Mutating a minibinder against a nucleotidyl transferase domain-containing protein

The target is a nucleotidyl transferase domain-containing protein from the Parcubacteria group.

Target sequence: MIKKIVIFAGGRGTRMKDLSLDKPKHLIEVGGKPFLHHLLKNVSNAGFREIIMVTGYLSLKMEEFIRRYKKEFPFFSAVNQFELFGEEKYGTLMPLLAVKDIVKDEQFAAVMGDNLYSLDDLRNFQTLGDSYCYVGGYRVADPAKYGTIVAGEDNLLIRIDERNPNPVSNRINSGMYKFTPEIYEAAEKVGLSPRGEYEITDALSLLAKRQKVKVTDLKNFWLDFGKPEDVGKMTLFLKRNSLGK

Starting binder sequence: MTKDQRVLKEFQGMNLKELEAKADELLKLIKRLKEEGGDPEDAKDALIQFPQASAVYGKKLVEEQ

All structures and mutation effects described here are computed predictions, not measurements.

Problem 1. Each mutant is made from the template, the best design so far, initially the starting binder. What does mutating leucine 47 to tyrosine in helix 3 do?

Solution. It is predicted to improve binding, and this mutant becomes the template. Leu47 rests against target Asn220, while the larger tyrosine also reaches Phe221, suggesting favorable aromatic packing. Binder Ile30 and Phe50 gain contact with Phe221 too. Target Arg139 gains packing from binder Asp4 but loses its salt bridge to binder Glu41.

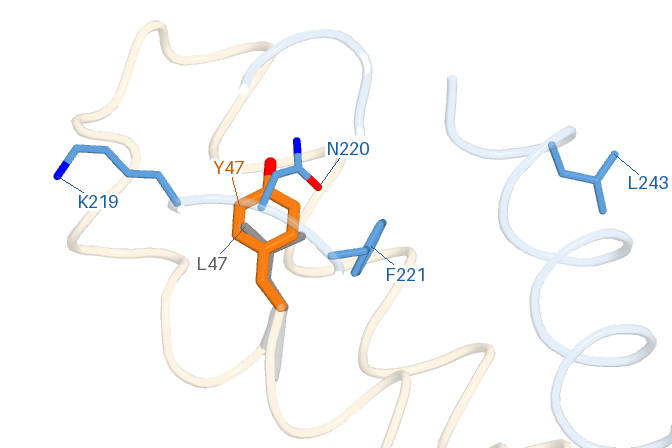
Leucine 47 to tyrosine, with the old side chain gray, the new one orange and target residues, including Asn220 and Phe221, blue. Here and below, any dashes link polar atoms that lie close in one sampled model; the text follows the consensus of the predictions, so the two can differ.

Problem 2. How do alanine 46 to valine and serine 54 to tyrosine, both in helix 3, fare together?

Solution. They are predicted to be strongly deleterious. In the template, Ala46 grazes target Phe221 and Ser54 lies against target Lys233. The mutant cannot be placed reliably. Crowding is plausible, but neither mutation can be singled out.

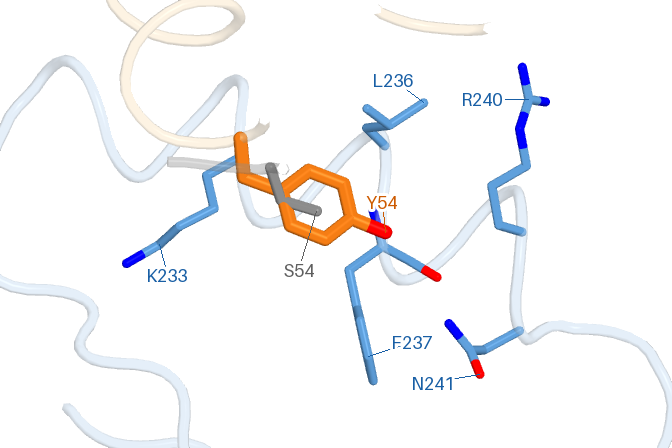
Serine 54 to tyrosine, near target Lys233, Leu236 and Phe237.

Problem 3. What follows from leucine 61 to phenylalanine, late in helix 3?

Solution. The mutation is predicted to impair binding. Leu61 only brushes target Gly232, and phenylalanine makes no consistent contact, so the ring appears to add nothing useful.

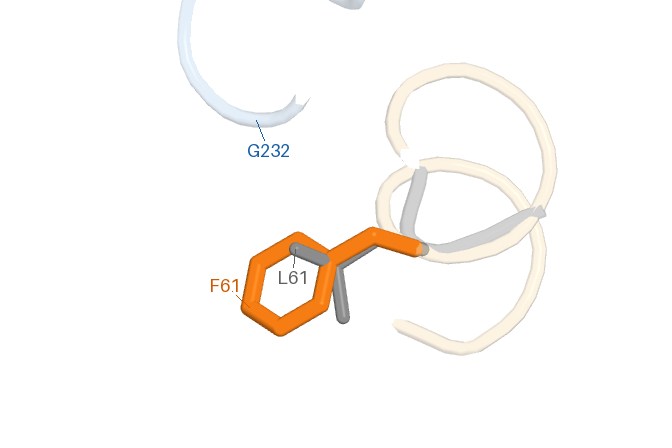
Leucine 61 to phenylalanine, with target Gly232.

Problem 4. What is the effect of proline 51 to serine in helix 3?

Solution. It is predicted to be deleterious. Pro51 sits against target Phe221 and Leu223, whereas serine only skims them and their neighbors. Binder Ile30 and Phe50 also lose Phe221, and binder Asp4 loses its packing against target Arg139. A small polar residue probably covers this hydrophobic patch poorly.

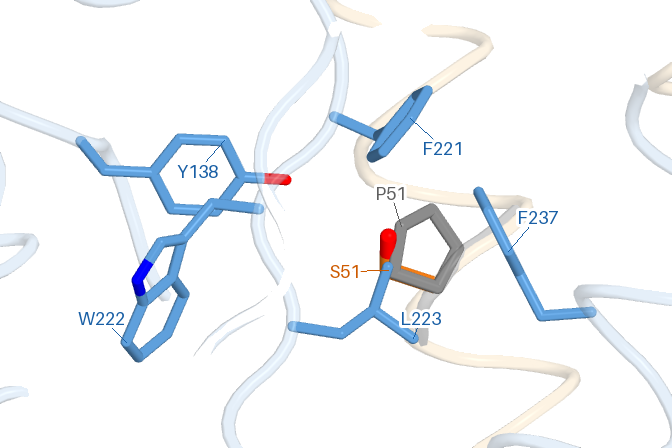
Proline 51 to serine, beside target Tyr138, Phe221 and Leu223.

Problem 5. How does phenylalanine 50 to tyrosine in helix 3 compare with the template?

Solution. It is predicted to impair binding severely. Phe50 contacts target Phe221, Phe237 and Arg240, but the mutant has no dependable placement. The added hydroxyl may be too bulky or polar for these aromatic surroundings.

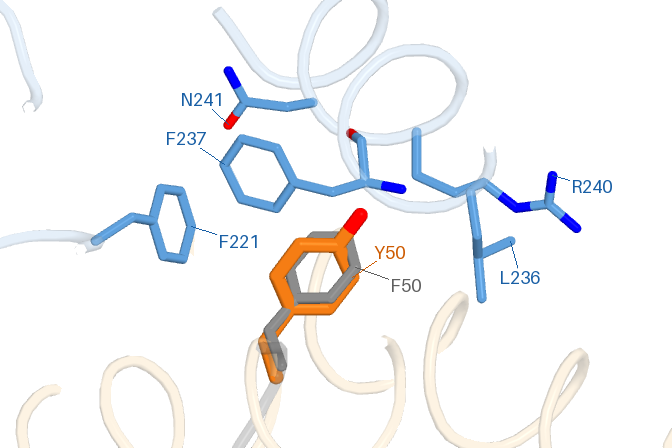
Phenylalanine 50 to tyrosine, overlaid on the template near target Phe221 and Phe237.

Problem 6. What does aspartate 4 to glutamate in helix 1 do?

Solution. This is predicted to be highly deleterious. Asp4 forms a salt bridge with target Arg139 and rests against Ala141. The mutant's contacts are uncertain, but since its charge is unchanged, side chain length seems to matter.

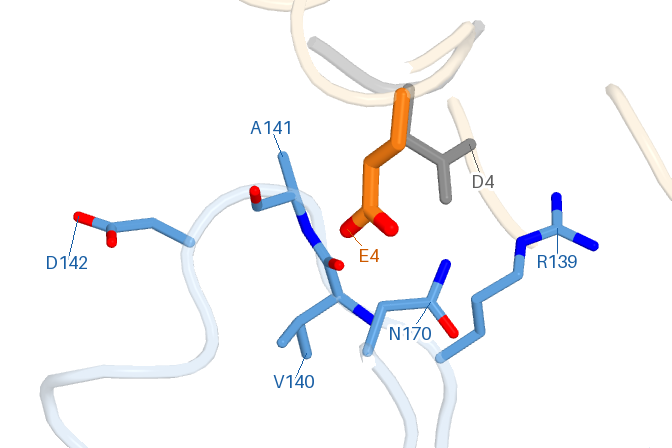
Aspartate 4 to glutamate, overlaid on the template near target Arg139 and Ala141.

Problem 7. What happens when aspartate 4 to serine accompanies isoleucine 48 to leucine in helix 3?

Solution. The pair is predicted to impair binding greatly. Both original residues contact target Arg139, and no reliable complex emerges without them. Serine cannot form the salt bridge, though leucine's different branching may also contribute.

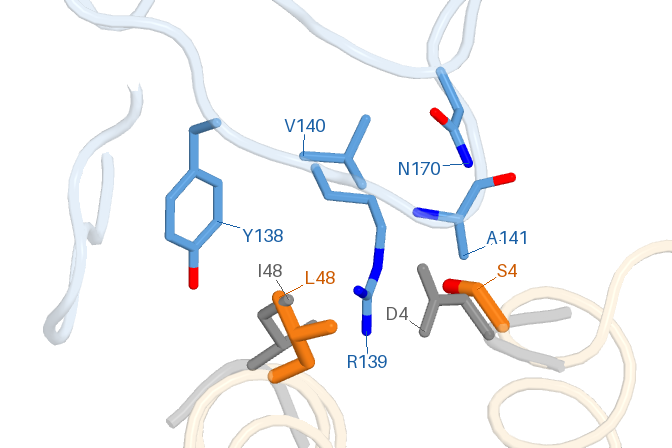
Aspartate 4 to serine and isoleucine 48 to leucine, overlaid on the template near target Tyr138 and Arg139.

Problem 8. What does aspartate 24 to histidine in helix 2 do?

Solution. A strongly deleterious effect is predicted. Asp24 lies against target Arg240 and forms a salt bridge with it. The mutant's position is unresolved, but histidine, usually uncharged, presumably cannot replace that attraction.

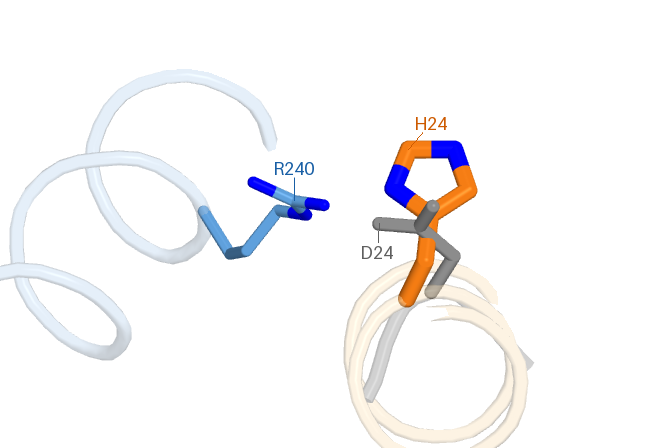
Aspartate 24 to histidine, overlaid on the template beside target Arg240.

Problem 9. How does a mutant with aspartate 4 to arginine and isoleucine 48 to aspartate fare?

Solution. Binding is predicted to be severely impaired, with no trustworthy placement. One mutation turns the salt bridge partner of target Arg139 into a like charge, and the other replaces its hydrophobic neighbor with an acid. Either could be responsible.

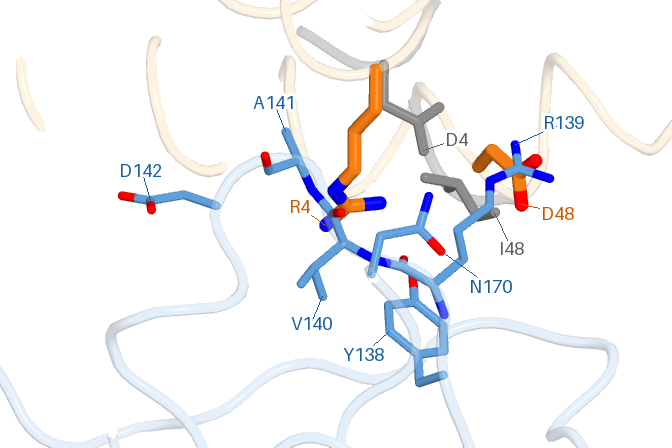
Aspartate 4 to arginine and isoleucine 48 to aspartate, overlaid on the template near target Arg139 and Ala141.

Problem 10. What comes of glycine 58 to glutamine in helix 3?

Solution. It is predicted to be very deleterious. Gly58 lightly touches target Glu229, Gly232 and Lys233. Glutamine's contacts cannot be assigned, but the helix may pass too close to the target for a long side chain.

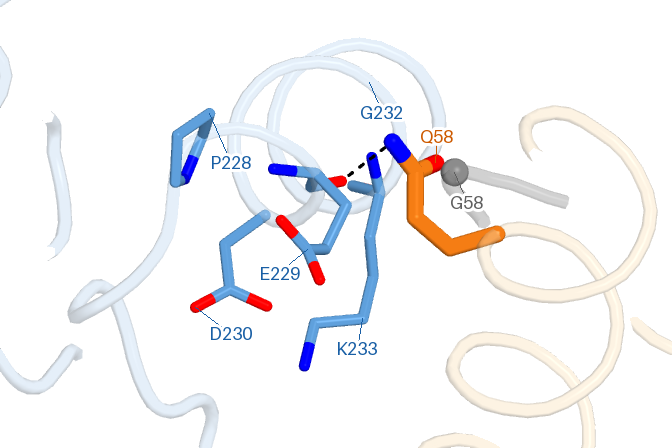
Glycine 58 to glutamine, near target Glu229, Gly232 and Lys233.

Problem 11. What is the effect of alanine 23 to tyrosine in helix 2?

Solution. The mutation is predicted to impair binding sharply. Ala23 just reaches target Leu236, and the mutant has no convincing fit. There may be too little room for a ring.

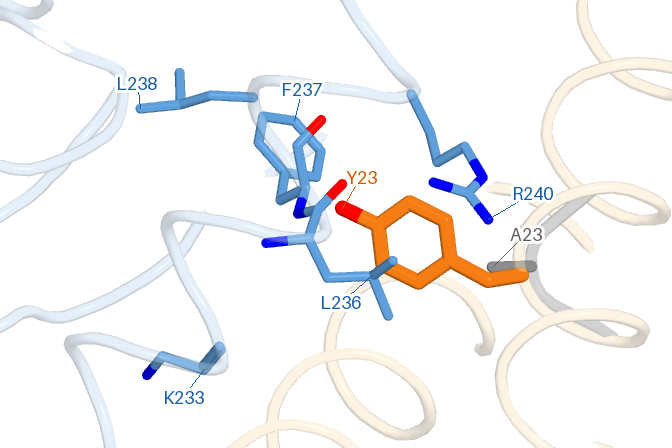
Alanine 23 to tyrosine, overlaid on the template near target Leu236 and Arg240.

Problem 12. What do glutamate 20 to glutamine and lysine 31 to asparagine do together in helix 2?

Solution. They are predicted to be strongly deleterious, leaving the complex uncertain. Glu20 forms a salt bridge with target Arg240, while binder Lys31 has no lasting target contact. Losing the acid is the likelier cause, though it is not isolated here.

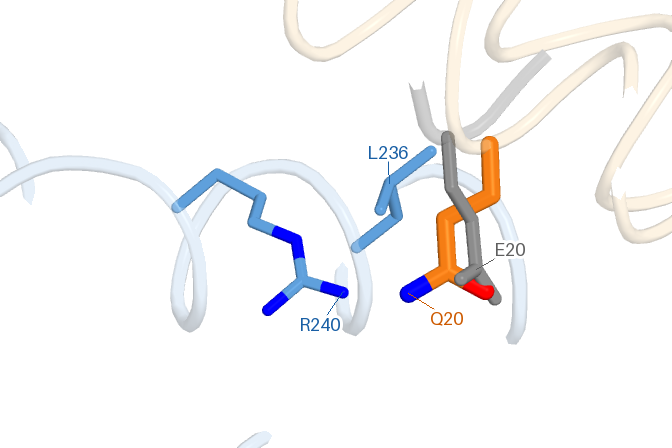
Glutamate 20 to glutamine, with target Leu236 and Arg240.

Problem 13. How does glutamate 20 to aspartate fare?

Solution. It is predicted to impair binding greatly. The mutant cannot be positioned with confidence. Aspartate keeps the charge but may be too short to preserve the bridge to target Arg240.

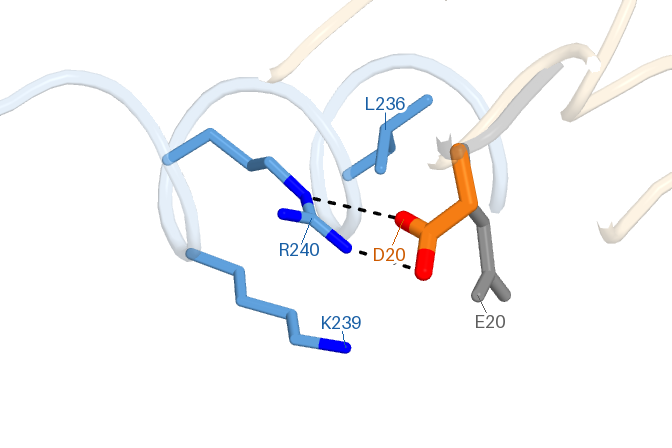
Glutamate 20 to aspartate, with target Leu236, Lys239 and Arg240.

Problem 14. What follows from tyrosine 47 to glutamate?

Solution. This mutation is predicted to be deleterious. Tyrosine contacts target Asn220 and Phe221, whereas glutamate finds no steady partner and the binder sits differently. That fits a preference for a large uncharged side chain here.

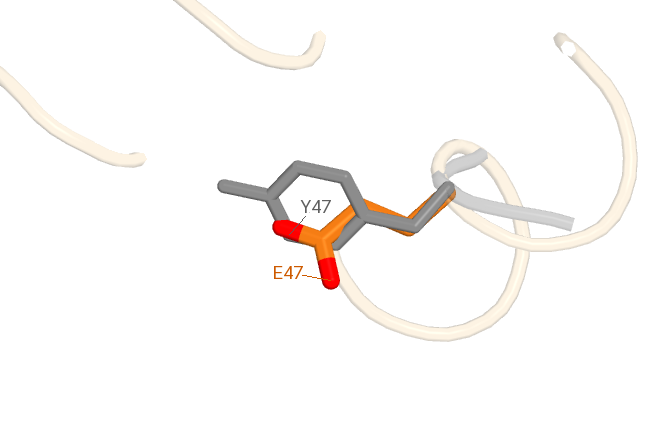
Tyrosine 47 to glutamate, with the template overlaid on the mutant.

Problem 15. What does phenylalanine 50 to leucine do?

Solution. It is predicted to be beneficial and is carried forward. Leucine keeps the packing against target Phe237 but not Phe221 or Arg240, and binder Ile30 and Pro51 also lose Phe221. These contacts do not explain the gain, although the tyrosine result likewise suggests limited room.

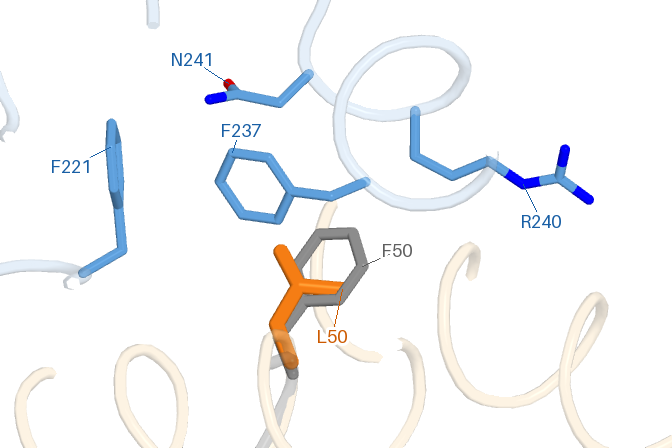
Phenylalanine 50 to leucine, near target Phe221, Phe237 and Arg240.

Problem 16. How do serine 54 to isoleucine and valine 62 to leucine, both in helix 3, fare?

Solution. Together they are predicted to impair binding severely. Ser54 and Val62 contact target Lys233 and Glu229, respectively. In the repositioned mutant, Ile54 meets target Gly232, Lys233 and Leu236, while Leu62 meets target Leu19, Ile28 and Val231. Extra bulk at either site may disfavor the original arrangement.

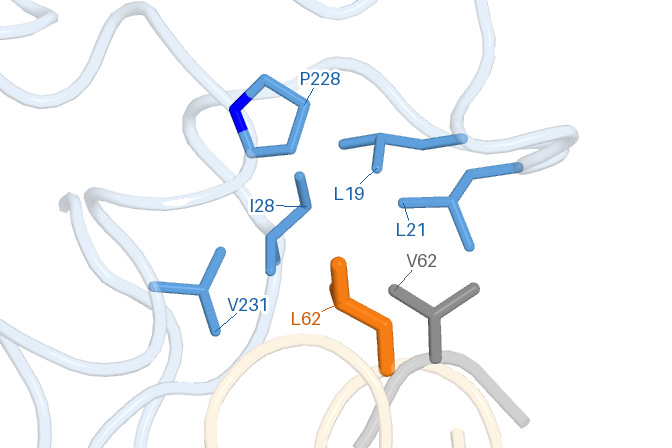
Valine 62 to leucine, with the template overlaid on the mutant near target Leu19, Ile28 and Val231.

Problem 17. What results from lysine 44 to glycine with proline 51 to isoleucine in helix 3?

Solution. The pair is predicted to improve binding, and both mutations enter the template. Pro51 rests on target Leu223, while isoleucine also reaches Tyr138, Phe221 and Phe237. Gly44 merely brushes target Lys219, removing a positive charge beside target Arg139 but also a salt bridge to Asp217. Binder Tyr47 loses hydrogen bonds to target Tyr138 and Asn220. Fuller hydrophobic packing, reduced repulsion or both may outweigh these losses.

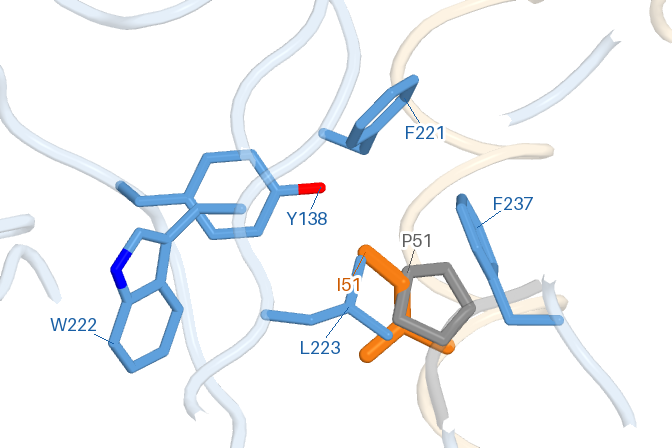
Proline 51 to isoleucine, among target Tyr138, Phe221, Leu223 and Phe237.

Problem 18. What is the effect of leucine 27 to glycine in helix 2?

Solution. It is predicted to be beneficial and is retained. Leu27 presses against target Arg240, which glycine hardly touches, and binder Ser54 gains contact with target Phe237. Removing bulk may let helix 3 settle closer.

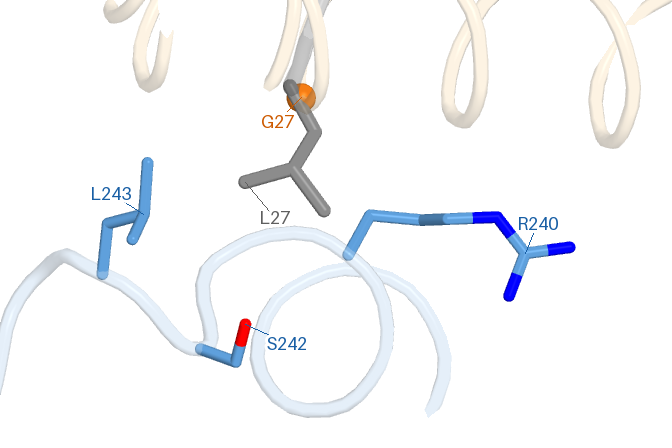
Leucine 27 to glycine, near target Arg240, Ser242 and Leu243.

This last mutant is the best overall, with predicted binding far better than that of the starting binder. It carries Gly27, Gly44, Tyr47, Leu50 and Ile51.

Final binder sequence: MTKDQRVLKEFQGMNLKELEAKADELGKLIKRLKEEGGDPEDAGDAYIQLIQASAVYGKKLVEEQ

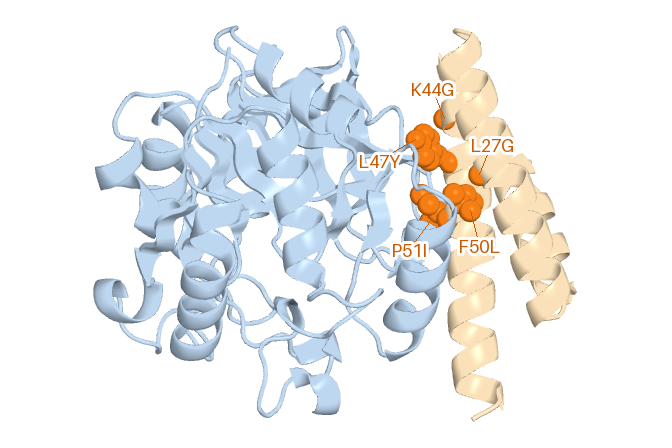
The final complex, with the target pale blue, the binder pale orange and side chains that differ from the start as orange spheres.

The predictions favor a largely hydrophobic face on binder helix 3, covering target Tyr138, Phe221, Leu223 and Phe237. That means an aromatic residue at 47, leucine over a ring at 50, and isoleucine at 51, tested only alongside Gly44. Around this face they favor acids, with binder Asp4 and Asp45 facing target Arg139 and binder Asp24 facing target Arg240. Binder Glu20 also appears worth keeping, although its salt bridge is absent from the final complex.

Small residues are favored at binder positions 23, 27 and 58, and perhaps at 54, which changes only in double mutants. The predictions disfavor altering the length or charge of the tested acids, placing serine at 51 or glutamate at 47, and introducing a ring at 23 or 61.